# Side-chain swaps in a minibinder for a NIPSNAP domain protein

The target is a NIPSNAP domain-containing protein from a Gammaproteobacteria bacterium.

Target sequence: MLYEIRNYHFNPELFEDYKTWARNEAGPYLRDNLDIVGFWVDSGIPAEINGEPMDALGSANITWIIRWEDMAQRESQFEATLTSPEWTDIFSRVPGGIDSYRRREAKFFEEL

Starting binder, 66 residues: RDPYDPDLSEEEMEAIFDELVEAFERGEPGGGQELTDYIFFALRRLDPDSPFAKRVRKFFVKYLNF

Here is the predicted structure of the unmutated complex.
Amino acid sequence: MLYEIRNYHFNPELFEDYKTWARNEAGPYLRDNLDIVGFWVDSGIPAEINGEPMDALGSANITWIIRWEDMAQRESQFEATLTSPEWTDIFSRVPGGIDSYRRREAKFFEEL
Amino acid sequence: RDPYDPDLSEEEMEAIFDELVEAFERGEPGGGQELTDYIFFALRRLDPDSPFAKRVRKFFVKYLNF
Repeated sequence: MLYEIRNYHFNPELFEDYKTWARNEAGPYLRDNLDIVGFWVDSGIPAEINGEPMDALGSANITWIIRWEDMAQRESQFEATLTSPEWTDIFSRVPGGIDSYRRREAKFFEEL
Repeated sequence: RDPYDPDLSEEEMEAIFDELVEAFERGEPGGGQELTDYIFFALRRLDPDSPFAKRVRKFFVKYLNF
């Protein structure tokens, strides 16, 4: 199994609007089409960070995790899910457009 | 001339897409949003099996995706 961890730094000024859009539109679509382990937003509780300081963007405020059998499944199914007419319509309403994502990170993890 | 003209040929759309990709890669302000808007327009018009449509989908997923 392969786990894709997606971390976003979404514009804090539009974060409440993001939660509404994600809850009502993006989340249901994505859950219907992908094997989602979790889809979470920052609770507002300050992060506990030790060691090297975070850069100016700080910690991600949106995280979601997708489970895949392998990269081949990911390459075909993720592309199909995110280029569908339904998704392009939903994503056209992301608050503030794509520029509201200050950073998007995708990491690929294996289970211990 | 109008990038959103519904009568554009696939070749004309590809030329516009390539220009928008260049603007995006140069870091022009708003370039990501402009390219994203055009990708959505193109995907609604193109034959999903065309080589250009396949290139558009791969680019979007890799570089502009949610």

Every structure and binding outcome here is a computational prediction, and none comes from an experiment.

## Helices 1 and 2

What's the call on E22A in the binder: keep, cut or indifferent? Prediction: indifferent; binding is about flat. Neither glutamate nor alanine at this helix 1 position makes steady contact with the target. The starting design remains the baseline, the best design so far.

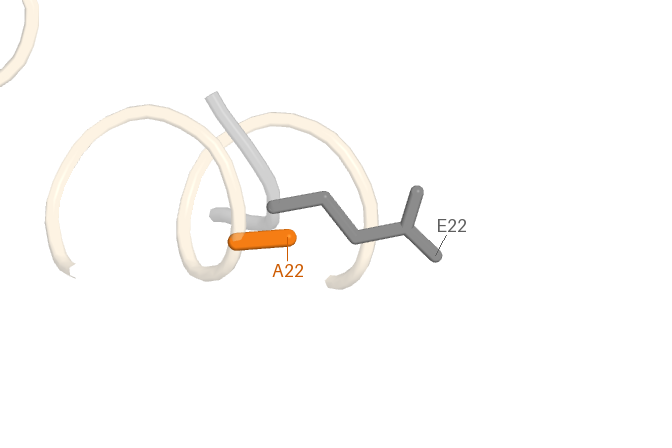
E22A with no target residue near enough to draw, in the close-up colours: old side chain gray, new one orange, target residues blue. Each close-up shows one of several predicted models, with close polar atoms joined by dashes; the text follows the consensus of the predictions, so the two can differ.

Relative to the baseline, is L43Y a tighter or a looser binder? Prediction: looser. L43, on helix 2, only grazes the target's T83, and with tyrosine the binder has no reliably placed binding position. The larger, more polar ring may not fit here, so leucine stays.

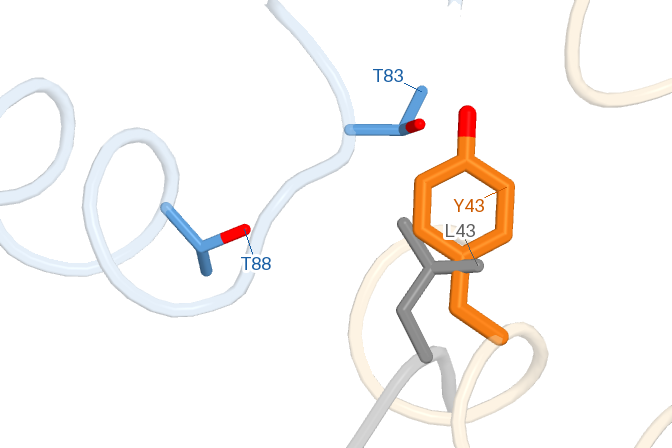
L43Y beside target T83 and T88.

## The C-terminal end

Do Y63H and N65S together raise, lower or preserve binding? Prediction: they raise it. Binder position 63, on helix 3, brushes the target's R104 with either ring. In the tail, serine keeps the backbone hydrogen bond to R104 but gives up asparagine's packing on target L82. These contacts don't explain the gain, and neither swap can be credited alone. Both join the baseline.

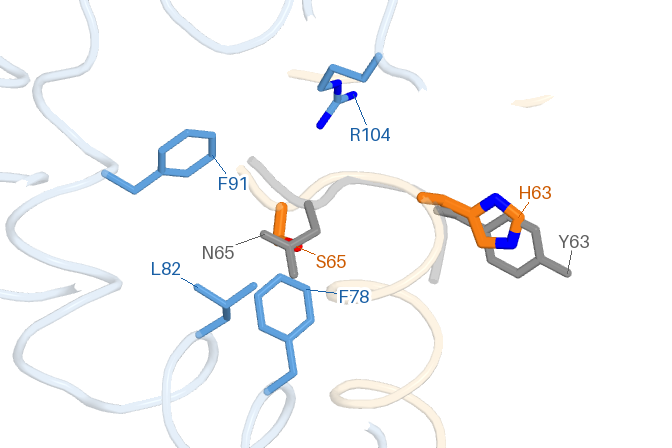
N65S and Y63H with target F78, L82, F91 and R104.

## Along helix 2

Does G32A compromise binding? Prediction: no, it's an improvement. Glycine at the start of helix 2 only skims the target's I98, and alanine lightly touches both I98 and D99. Elsewhere, binder T36 picks up target F91, while binder F60 leaves F91 and binder F66 leaves target Y18. Alanine favors a helix more than glycine does, so it may steady this stretch. A32 is carried forward.

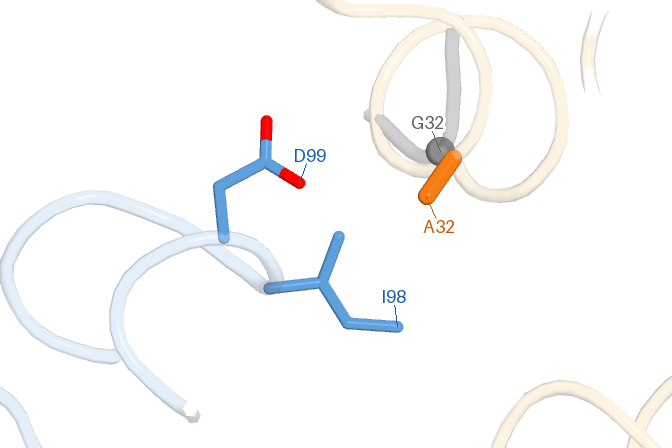
G32A next to target I98 and D99.

True or false: Q33W with F40I boosts affinity. Prediction: false; affinity falls sharply. In the baseline, Q33 hydrogen-bonds to the backbone of target I98 and packs against that residue, while F40 rests on target T88 and F91. The variant has no dependable docked structure. Tryptophan probably cannot reproduce glutamine's fit, although either swap could be responsible. Both are dropped.

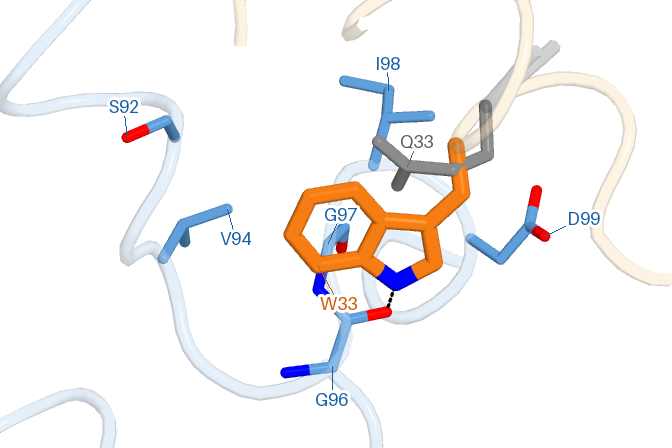
Q33W among target S92, V94, G96, G97, I98 and D99.

Keep, cut or indifferent on T36S? Prediction: cut; binding worsens. T36 packs on the target's F91, whereas serine, one methyl group smaller, holds no steady contact. Binder F66 regains target Y18, evidently without making up the difference. That methyl seems useful against this hydrophobic surface, and threonine stays.

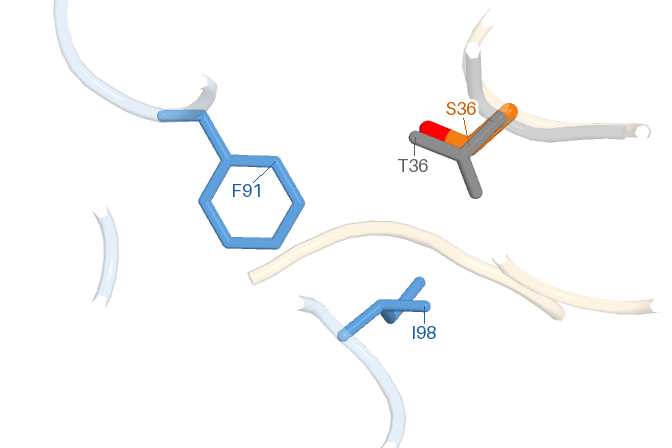
T36S near target F91 and I98.

Is the variant with Q33L and R44I tighter or looser than the baseline? Prediction: much looser, and the pair is discarded. Q33 hydrogen-bonds to the backbone of target I98, and R44 to target T88. Hydrocarbon side chains can make neither bond, and the modelled binding position becomes uncertain. Losing these polar anchors is a plausible cause, but their shares cannot be separated.

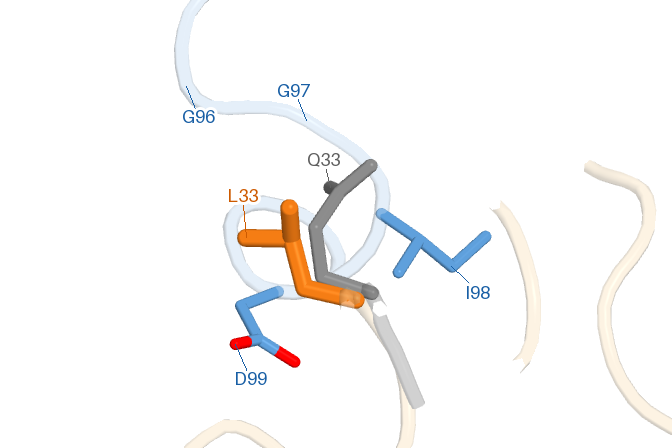
Q33L with target G96, G97, I98 and D99.

## The face of helix 3

Does V61L raise, lower or preserve binding? Prediction: it lowers it. V61 packs on the target's E79, and leucine reaches F78 as well. The added contact doesn't account for the loss, though a longer side chain may crowd the spot where the binder's helix meets the target's. Valine stays.

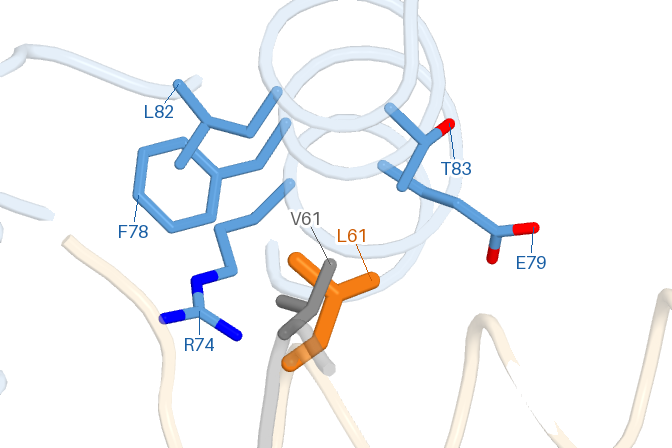
V61L facing target R74, F78, E79, L82 and T83.

## The helix 2 face toward I98 and F91

Do Q33Y and F40Q compromise binding? Prediction: yes, severely. Tyrosine replaces the amide that bonds to the target's I98 backbone, and glutamine replaces the ring lying on target T88 and F91. No trustworthy complex emerges. A bulky ring at the polar anchor or a polar group on the packing surface could each do harm, and neither is kept.

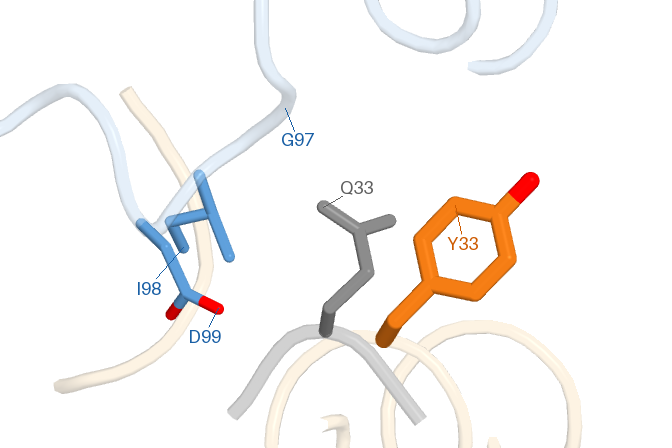
Q33Y alongside target G97, I98 and D99.

True or false: D5N with T36V boosts affinity. Prediction: true, affinity goes up. Binder position 5 sits in a loop, without steady target contact before or after. At position 36, valine trades threonine's hydroxyl for a methyl, and packing shifts from target F91 to I98. A fully nonpolar side chain plausibly suits these neighbors, which also fits the serine result, but D5N may contribute. Both enter the baseline.

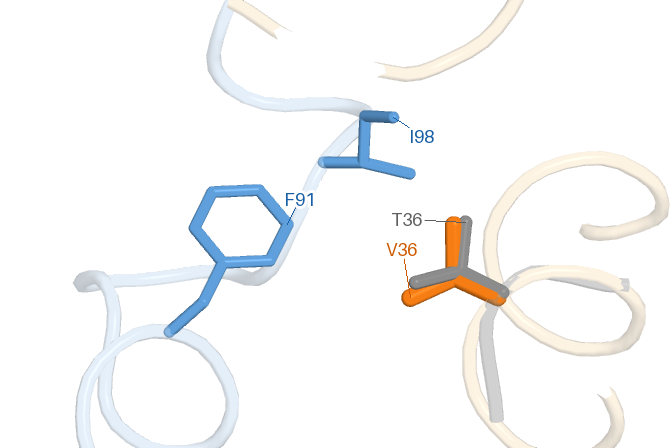
T36V with target F91 and I98.

## Helix 3 against E79

What's the call on R57M with V61M? Prediction: cut; binding worsens. M57 still packs on the target's E79 and T83, but cannot form arginine's salt bridge to E79, and binder K58 loses its own bridge to that glutamate. M61 adds target L82 to the F78 and E79 that valine now touches, and binder F60 gains T83. Lost charge pairing may outweigh the extra packing, or a longer residue at 61 may again be a poor fit.

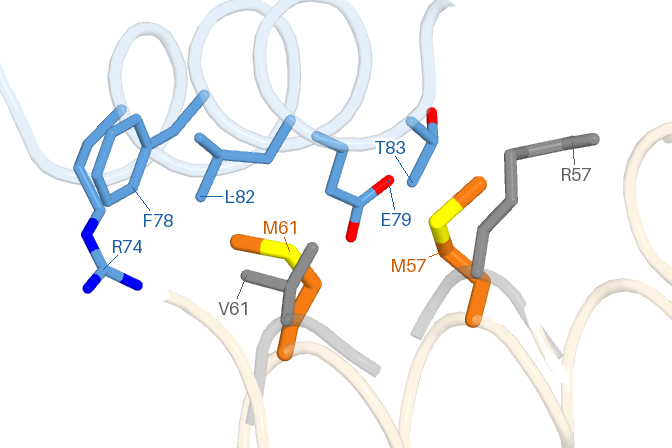
V61M and R57M opposite target R74, F78, E79, L82 and T83.

## Around I98 and D99

Do G30L and A32M give a tighter or a looser binder? Prediction: looser. G30, in the loop before helix 2, grazes the target's D99, while leucine there makes no lasting contact. M32 packs on target I98, where alanine only brushes I98 and D99. The loop may need glycine's flexibility, or methionine may be too bulky. The baseline keeps its small residues.

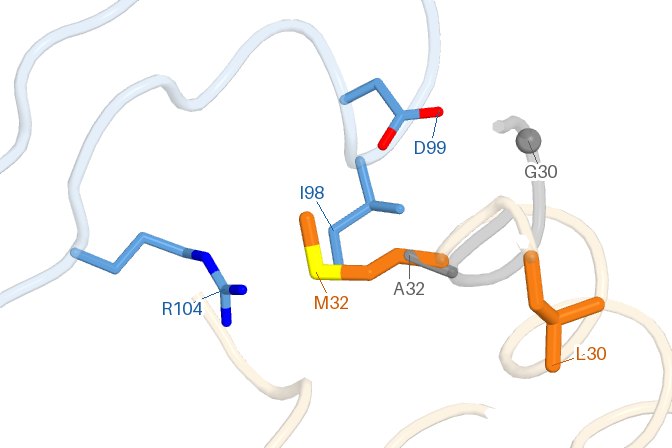
A32M and G30L near target I98, D99 and R104.

Does Q33D with F40M raise, lower or preserve binding? Prediction: it lowers it greatly, and both swaps are dropped. The binder's placement becomes too uncertain to assign contacts. Aspartate is shorter than glutamine and lacks its hydrogen-bond donor, so it seems ill suited to the target's I98 backbone. Methionine also replaces the ring on target T88 and F91. Still, large predicted losses now accompany aromatic, aliphatic and acidic replacements for Q33, though always with a second swap.

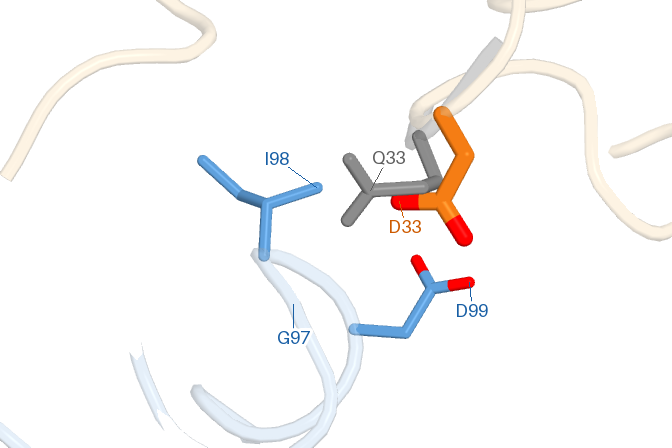
Q33D beside target G97, I98 and D99.

## The tail and the T88 patch

Does F66L compromise binding? Prediction: no, it roughly matches the baseline. Like phenylalanine, leucine at the binder's terminus makes backbone hydrogen bonds to target R6 and Y8 and packs on Y8, L30, W64, W87, F91 and Y101. This pocket does not seem to require an aromatic ring. With no clear gain, F66 remains.

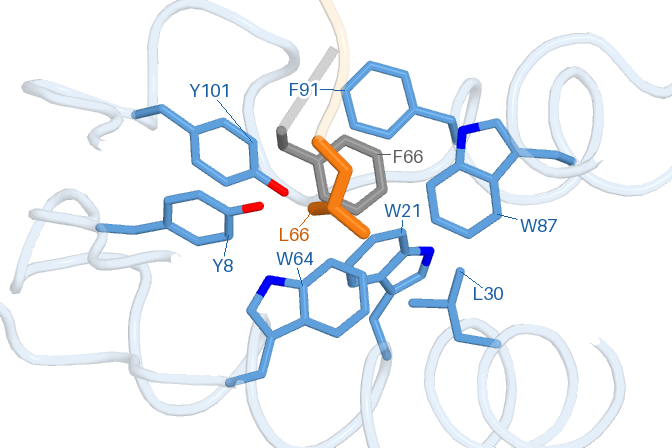
F66L among target Y8, W21, L30, W64, W87, F91 and Y101.

True or false: F40I with F66A boosts affinity. Prediction: true, affinity goes up. I40 keeps the target's T88 but lets go of F91. A66 gives up most of the pocket and the bond to target R6, retaining the backbone bond to Y8 and packing on L82 and W87. Binder V61 and S65 gain L82 as binder F60 loses it.

Smaller side chains may let the tail settle closer to that target helix, though neither swap is isolated. Both are carried forward. Since isoleucine is tolerated here, Q33W looks the likelier cause of the earlier loss with F40I.

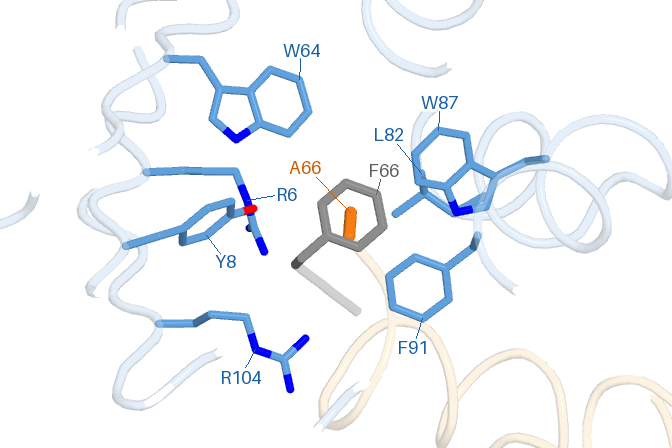
F66A with target R6, Y8, W64, L82, W87, F91 and R104.

Keep, cut or indifferent on E25R with I40F? Prediction: cut; binding worsens. Position 25 on helix 1 has no steady target contact with either charge. F40 recovers target F91, which binder A66 also gains, and binder F60 returns to target L82. However, binder V61 and S65 lose L82, and K58 loses its salt bridge to target E79. The ring may shift how the binder sits, suggesting isoleucine fits better in this design, although E25R could also matter.

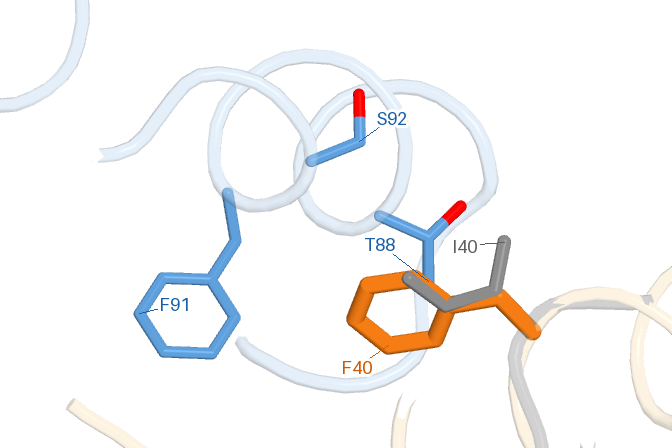
I40F against target T88, F91 and S92.

Is I40E tighter or looser than the baseline? Prediction: far looser. Isoleucine packs on the target's T88, while the glutamate variant cannot be placed with any certainty. A charge pressed against this uncharged patch would probably shed water without finding a compensating partner. I40 stays.

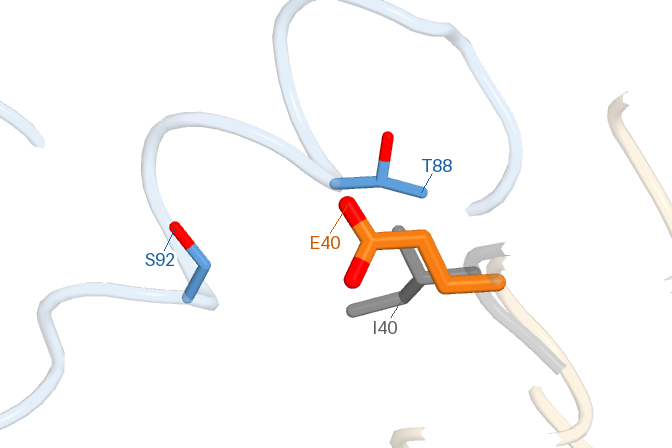
I40E next to target T88 and S92.

## Helix 1

Does L20K raise, lower or preserve binding? Prediction: it roughly preserves it. Neither leucine nor lysine here engages the target steadily. Binder K58 loses its salt bridge to target E79 with little apparent cost, so that particular bridge may be dispensable. The baseline is unchanged.

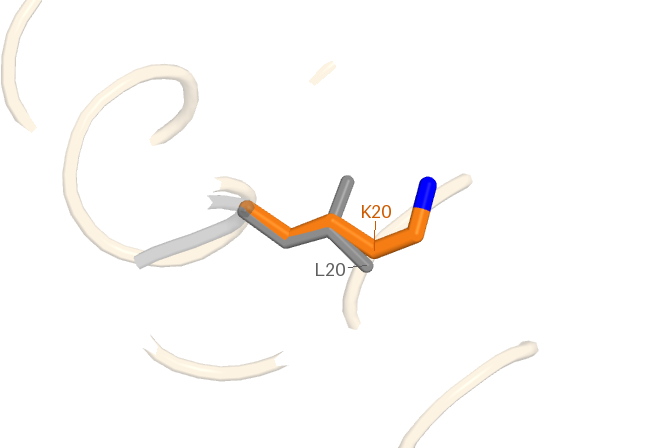
L20K, with no target residue close enough to show.

## What this target wants from a binder

The best design carries D5N, G32A, T36V, F40I, Y63H, N65S and F66A. It is predicted to bind far better than the start, and its interface is modelled with confidence.

Final binder: RDPYNPDLSEEEMEAIFDELVEAFERGEPGGAQELVDYIIFALRRLDPDSPFAKRVRKFFVKHLSA

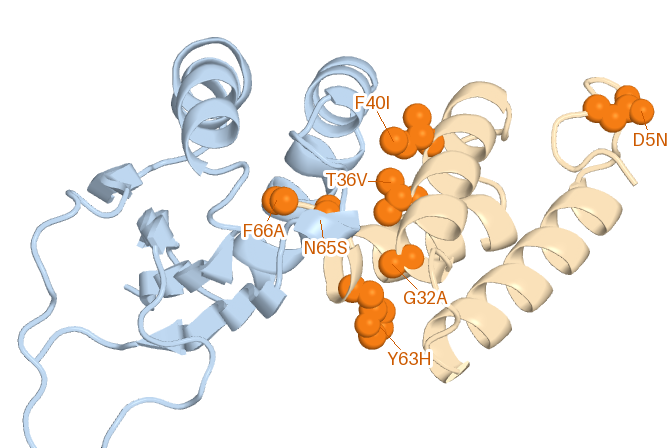
The final complex, with the target pale blue, the binder pale orange and side chains that differ from the start as orange spheres.

On binder helix 2, the predictions favor polar anchors flanking compact hydrophobic residues. Q33 bonds to the target's I98 backbone, and R44 bonds to T88 and the P85 backbone, although neither anchor is ever swapped alone. Between them, V36 packs on I98 and I40 on T88. Nearby, glycine at 30, alanine at 32 and leucine at 43 fare better than the bulkier variants tried.

On helix 3, they favor positive charge facing target E79, supplied by R57 and, perhaps less critically, K58. Binder F60 packs on target F91, and a modest valine at 61 covers F78, E79 and L82.

At the C-terminal end, the favored design relies on backbone hydrogen bonds, from binder H63, L64 and S65 to target R104 and from A66 to target Y8. Small side chains at 65 and 66 rest on target L82, and filling the aromatic pocket appears unnecessary.

The predictions argue against replacing Q33, putting glutamate at 40, trimming 36 to serine, or enlarging 43 or 61. The lone swaps on helix 1 make little difference, and extra packing on its own is a poor guide to predicted binding.